Minibinder variants against a Planctomycetota BON domain

A surface that mixes exposed aromatic rings with charged and polar groups poses a double problem: a binder has to cover the greasy parts without cutting the polar ones off from hydrogen-bonding partners. This site, on a BON domain-containing protein from Planctomycetota, presented such a mixture to a 69-residue minibinder. All structures and outcomes here were computational, so each effect on binding was predicted rather than measured in an experiment.

Target sequence: MEAVLAPPRRELIDEVHGALRRSPYVSGHEMTVEASEGVVRLSGAVRSFFHKQMAQELIRRVDGVQRIENCLQVQW

Starting binder: SPEWVPKLTPEIARWTLRWGQAALRKLAGEPEEEEGGPEVTDEPGEGDRVRAEALMMVRIAENYLARNA

In silico complex, binder last:
Amino acid sequence: MEAVLAPPRRELIDEVHGALRRSPYVSGHEMTVEASEGVVRLSGAVRSFFHKQMAQELIRRVDGVQRIENCLQVQW
Amino acid sequence: SPEWVPKLTPEIARWTLRWGQAALRKLAGEPEEEEGGPEVTDEPGEGDRVRAEALMMVRIAENYLARNA
């Protein structure tokens, strides 16, 4: 059933998740990521303004990301 | 002190400075076309909290860069 096919291109959401997991600056936060047509939306809670903005910067560097909607809530 | 401070590199410090300064400009009320700047909600007291952290970010980043740039 699974004929040998060229591997599918990586989806943007998988690349975004990878970028977030690799970074020591945002590890330990649970974030919900949605991605469609180059728009990435982040939601969830982070511990500081620094973490909120770092998550955005890390995602901005991912190929294919054109716009970011940062809806993370800082829980002081 | 924040847990991210021991993890600073020159690149992250420069980024931290830029974002902290952009946050302070936005909180001062004047619109600029600043991409990637912070988004501040209308929650009571959030502006004060964001301002306090932005000031800390700028100070920490400036001190780091003065020693390591």

In the starting model, the binder's first helix lay against the target helix bearing Phe49, Phe50, Gln53, Met54 and Glu57. Its second helix met target Ser48, Phe49, Phe50 and Trp76, while its N-terminal loop reached target Pro24, Tyr25, Arg47, Phe50 and His51. Each variant was built on the running best, initially this design, and its substitutions were carried forward only if it scored higher.

1. G36L+V50L+E53F scored below the start. Binder Val50 had rested against target Phe49 and Trp76, and binder Glu53 had hydrogen-bonded to the backbone of target Phe49 and Phe50. Phenylalanine cannot make those bonds, a plausible cost, although the variant could not be placed reliably on the target.

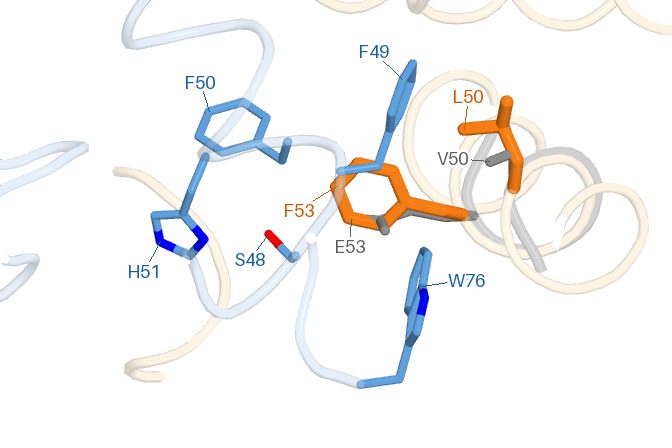
E53F and V50L are laid onto the earlier design's pose near target Phe49, Phe50 and Trp76, with old side chains gray, new ones orange and target residues blue. Throughout, dashed lines are the polar contacts of just the one model drawn; the text counts only contacts that most of the models share.

2. With W4F+G37Q+R49F, computed binding went down. Binder Trp4 had covered target Phe50 and binder Arg49 had leaned on target Trp76, while binder Gly37 had no steady partner. Arginine often pairs well with a tryptophan ring, so its loss may have mattered, but the new arrangement was too uncertain to tell.

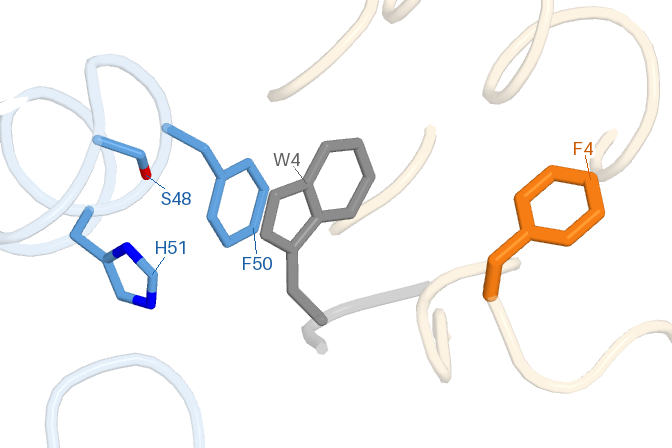
W4F is superimposed on the earlier pose beside target Ser48, Phe50 and His51.

3. W4F+I12N+W15I was predicted to diminish binding greatly, and gave no dependable model of the complex. Binder Ile12 had sat against target Tyr25 and Met54, a nonpolar patch that would probably suit asparagine poorly. Two tryptophans changed at the same time, so the loss could not be assigned to one position.

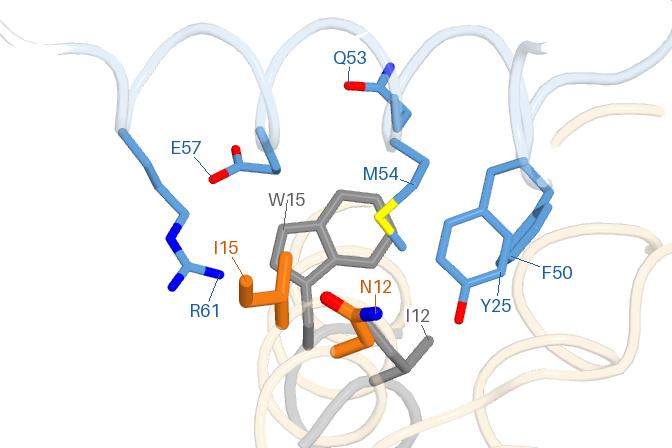
W15I and I12N are shown with target Tyr25, Phe50, Met54 and Glu57.

4. I12G+G20A+R49G scored far below the start. The new glycines removed the side chains that had met target Tyr25 and Met54 from the binder's first helix and target Trp76 from its second. Glycine also tends to loosen helices. Either effect could have contributed, though the variant's placement remained unresolved.

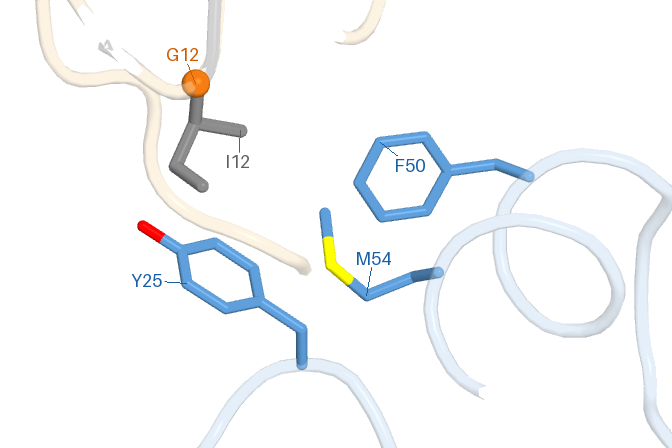
I12G is overlaid on the earlier pose near target Tyr25, Phe50 and Met54.

5. Computed binding went down sharply with T16F+P38Q+E53A. Binder Thr16 had only grazed target Phe50, and binder Pro38 had no consistent contact. No trustworthy pose emerged, but alanine, like phenylalanine before it, lacked the carboxylate with which binder Glu53 had engaged the target backbone, suggesting a shared cause.

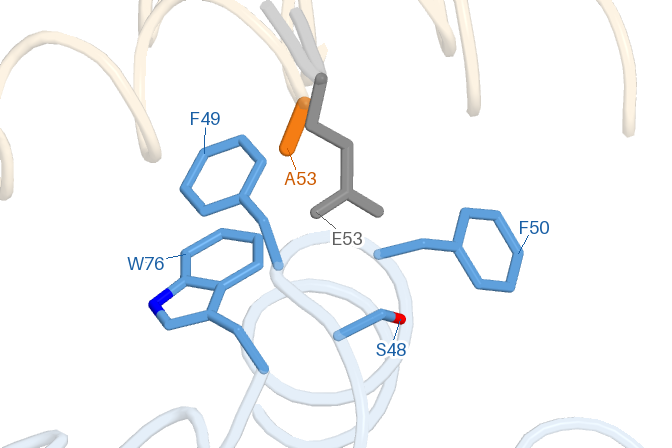
E53A is drawn on the earlier pose with target Ser48, Phe49, Phe50 and Trp76.

6. A23Y+E39H+R49G was expected to hurt binding. Binder Ala23 had fitted against target Phe49, where tyrosine might have been too bulky, and binder Arg49 was again taken away from target Trp76. Binder Glu39 had merely brushed target Lys52 and Asn70. Without a reliable pose, these explanations stayed tentative.

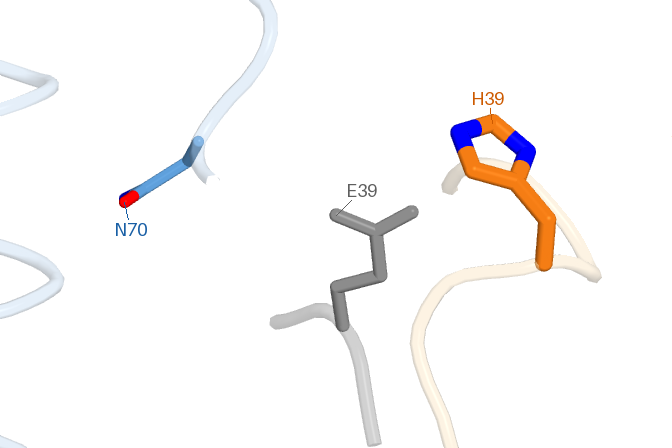
E39H is placed on the earlier pose next to target Asn70.

7. W4M+T9V+P38Q scored far below the start, which remained the running best. Of the replaced binder residues, only Trp4 had made substantial contact, against target Phe50. A flexible methionine may have been a poor substitute for a flat ring, although the modelling did not settle on a bound arrangement.

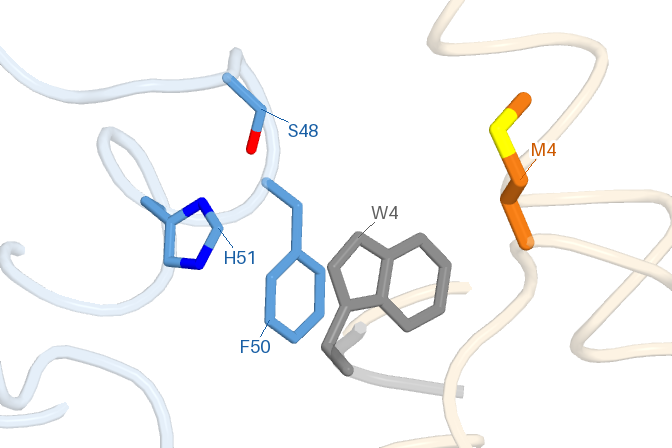
W4M is set onto the earlier pose beside target Ser48, Phe50 and His51.

8. With W4F+W15I+W19I, computed binding went up, and this variant became the running best. Binder Phe4 kept a ring on target Phe50 and also reached target Ser48. Binder Ile15 retained target Met54 and Glu57, but gave up the tryptophan's hydrogen bond to Glu57 and its packing against target Phe50 and Gln53. Binder Ile19 spanned target Gln53, Met54 and Glu57, where tryptophan had met only Gln53. Nearby, binder Pro6 gained contacts while binder Glu3 and Lys7 lost some. Compact side chains may have let the helices fit together better. W4F and W15I had also appeared in variant 3, a reminder that an outcome belongs to the whole combination.

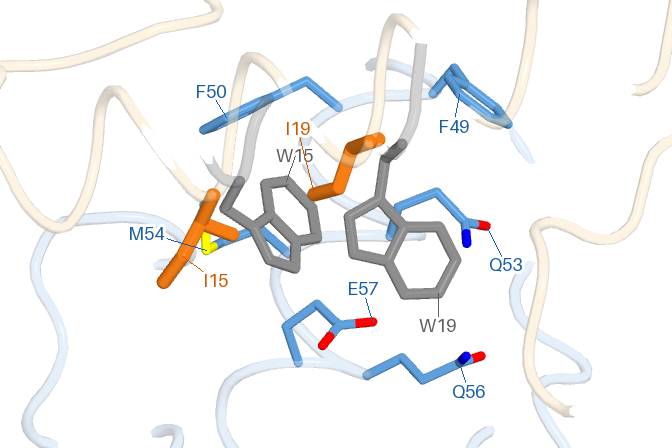
W15I and W19I appear with target Phe50, Gln53, Met54 and Glu57.

9. K7H+D42I was predicted to boost binding greatly, and both substitutions were carried forward. Binder His7 preserved the backbone hydrogen bond to target Tyr25 and added packing against target Pro24 and Tyr25, ring-shaped partners that plausibly suited an imidazole. Binder Ile42 only skimmed target Phe49, where aspartate had made no steady contact. The pose also shifted: binder Glu3 engaged target His51, the backbone of binder Glu39 bonded to target Gln53, and binder Pro6 and Pro38 lost their packing. The gain may therefore have been spread across the interface.

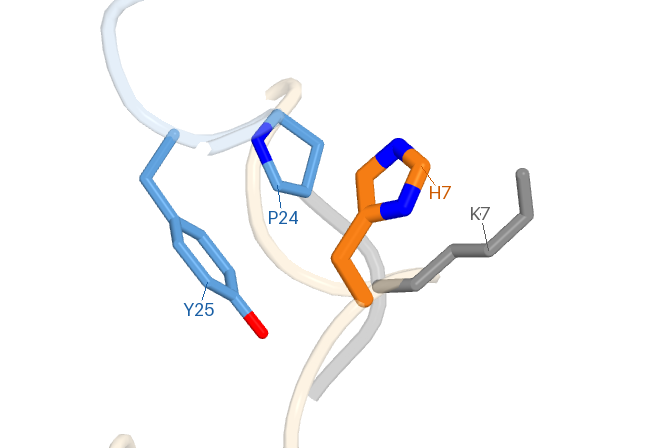
K7H is shown beside target Pro24 and Tyr25.

10. T9M+E39H+V40R scored far below the running best and could not be positioned with confidence. Binder Val40 had lain against target Phe49, next to backbone hydrogen bonds from binder Glu39 to target Gln53 and Gln56. A long, charged arginine may have unseated this stretch of loop. Binder Thr9 had scarcely reached target Tyr25.

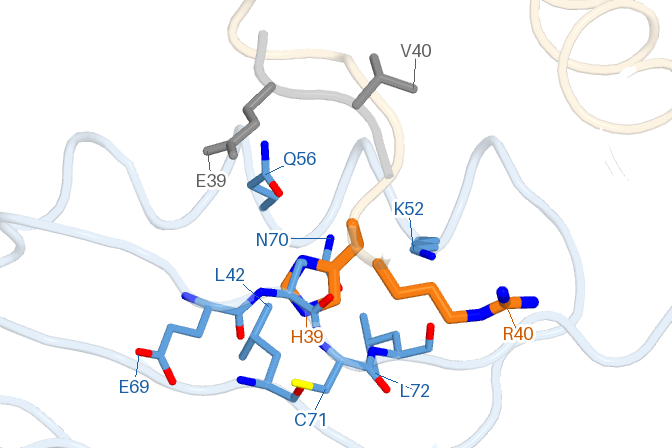
E39H and V40R are laid over the earlier pose near target Lys52, Gln56 and Asn70.

11. E3D+F4W+H7Y was expected to help binding and became the running best. Binder Asp3 kept the hydrogen bond to target His51 and formed a salt bridge with target Arg47, though it no longer packed against His51. Binder Trp4 still covered target Phe50, and binder Tyr7 met target Pro24 and Tyr25 much as histidine had. The charge pair or the larger rings could have supplied the gain.

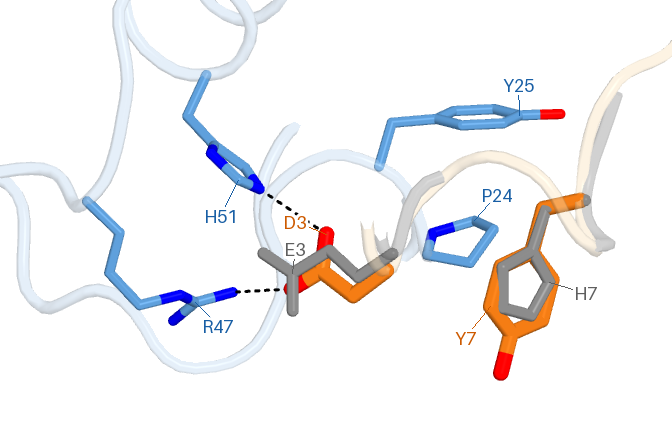
H7Y and E3D are pictured with target Pro24, Tyr25, Arg47 and His51.

12. With D3E+A23I+I42A, computed binding went down steeply. Binder Glu3 kept the same interactions with target Arg47 and His51, and binder Ile23 still met target Phe49. However, binder Ala42 lacked isoleucine's light touch on that ring, binder Val40 came off it, and binder Ile15 and Ile19 lost target Met54. Extra bulk at binder position 23 may have pushed the helix outward, though that substitution was not tried alone.

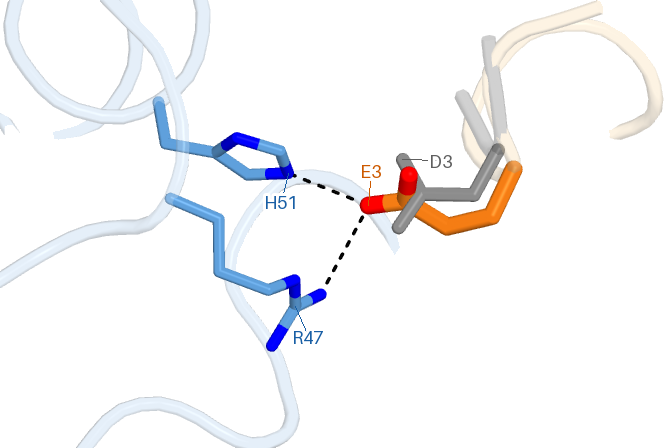
D3E is drawn beside target Arg47 and His51.

13. I12L+E39H+R49F scored below the running best. Binder Leu12 touched target Met54 as well as Tyr25, binder His39 preserved the backbone bonds to target Gln53 and Gln56, and binder Phe49 stayed against target Trp76. The contacts did not explain the decline.

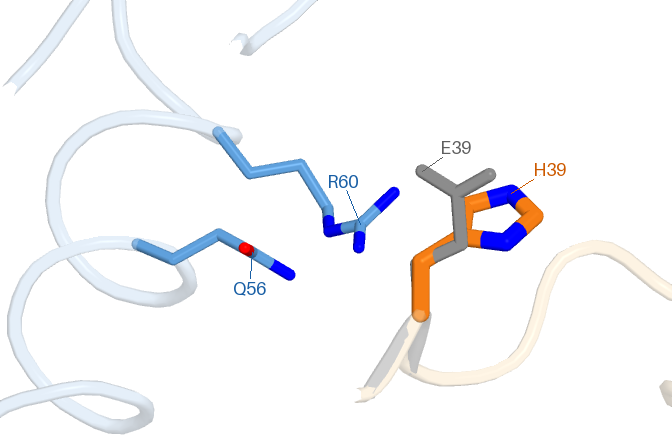
E39H appears alongside target Gln56 and Arg60.

14. T16K+E39L was predicted to diminish binding. Locally little changed: binder Lys16 still met target Phe50, and binder Leu39 kept its backbone bonds. Elsewhere, binder Asp3 lost target Arg47 and His51, and binder Trp4 left target Phe50. These losses apparently outweighed the new contacts, which included a salt bridge between binder Arg18 and target Glu57.

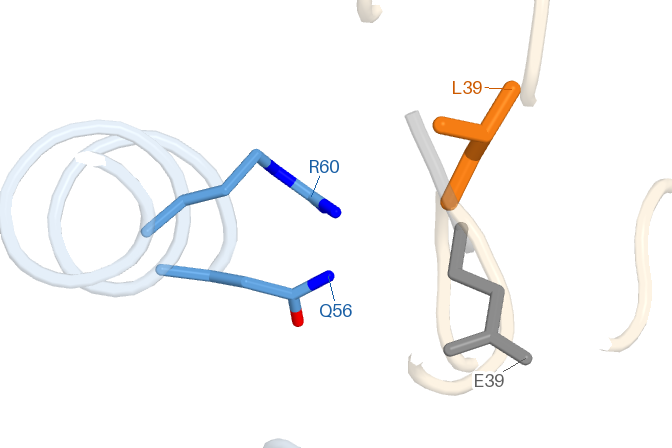
E39L is shown near target Gln56 and Arg60.

15. Computed binding went down with W4K+I12V. Binder Lys4 found no lasting partner where tryptophan had covered target Phe50. Binder Val12 remained on target Tyr25, joined by binder Pro6, but binder Tyr7 lost its packing and binder Asp3 its hydrogen bond to target His51. The ring at binder position 4 may thus have steadied the surrounding loop.

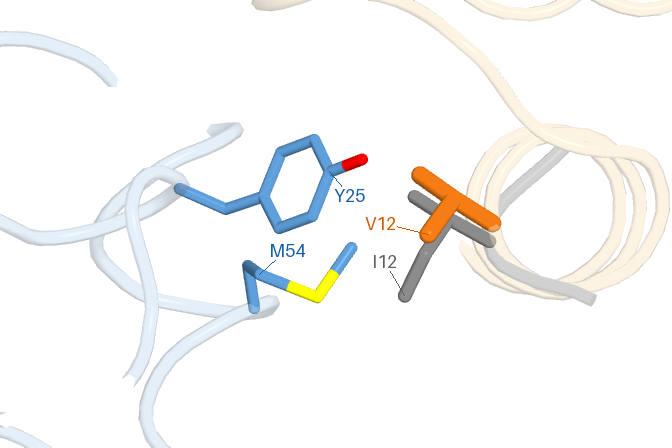
I12V is pictured with target Tyr25 and Met54.

16. T16I+I19F was expected to hurt binding badly. Binder Ile16 stayed against target Phe50, and binder Phe19 kept target Gln53 and Glu57 but lost Met54. Binder Ile15 also parted from that methionine, and the backbone of binder Thr41 lost its bond to target Gln53. Like the original tryptophan at binder position 19, phenylalanine may have been too bulky to fit closely.

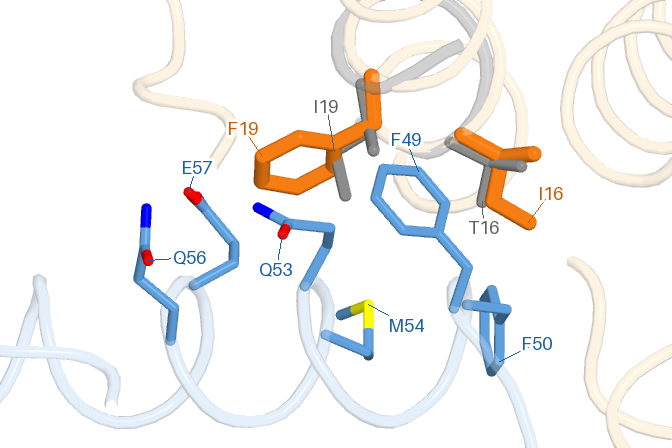
I19F and T16I are drawn with target Phe50, Gln53, Met54 and Glu57.

17. Y7M+I12L+P38Y scored below the running best. Binder Met7 still covered target Pro24 and Tyr25 but lacked the backbone hydrogen bond to Tyr25, and binder Thr41 lost its backbone bond to target Gln53. Binder Leu12, Tyr38 and Glu43 gained packing against target Met54, Glu57 and Gln73, respectively, which seemingly did not make up for the missing bonds.

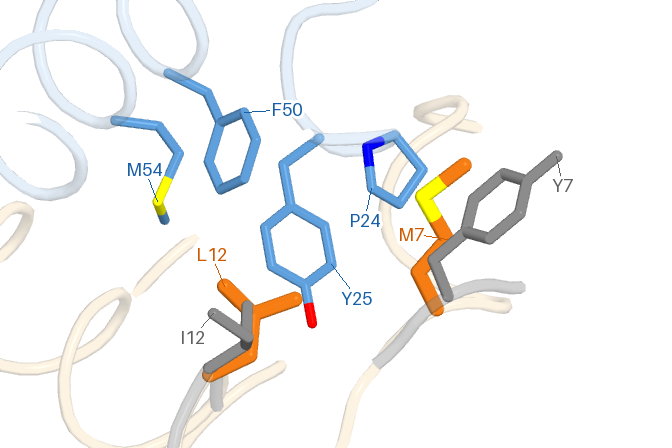
Y7M and I12L appear with target Pro24, Tyr25, Phe50 and Met54.

The best design overall was variant 11, which scored far above the start and had a confidently predicted interface. Its net change was E3D+K7Y+W15I+W19I+D42I, with binder position 4 having returned to tryptophan.

Final binder: SPDWVPYLTPEIARITLRIGQAALRKLAGEPEEEEGGPEVTIEPGEGDRVRAEALMMVRIAENYLARNA

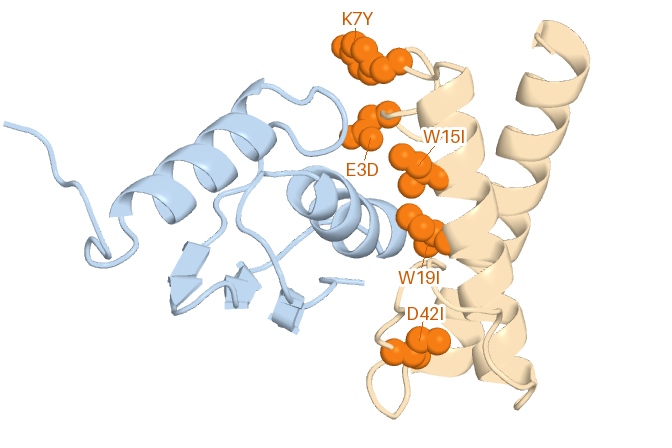
The whole final complex is shown with the target pale blue, the binder pale orange and the side chains that differ from the start as orange spheres.

Because substitutions always came in groups, the preferences at single positions remained inferences. In the binder's N-terminal loop, the predictions favored an acid at position 3 facing target Arg47 and His51, an aromatic ring at 4 over target Phe50, and tyrosine or histidine at 7 against target Pro24 and Tyr25. Along the first helix they favored compact nonpolar side chains: isoleucine at 12 against target Tyr25, isoleucines at 15 and 19 around target Met54, and alanine at 23 beside target Phe49. Binder Thr16 met target Phe50, and binder Glu11 paired with target Arg61.

The favored design also kept binder Val40 and Val50 on target Phe49, binder Arg49 on target Trp76, and binder Glu53 bonded to the backbone of target Phe49 and Phe50, while binder positions 39 and 41 made hydrogen bonds through their own backbones. The predictions disfavored variants with bulky side chains at binder positions 19 or 23, no ring at 4, no carboxylate at 53, or any of the tested replacements at 12, 16 or 49. Overall, they favored close coverage of the target's aromatic rings and methionine with the surrounding backbone hydrogen bonds intact.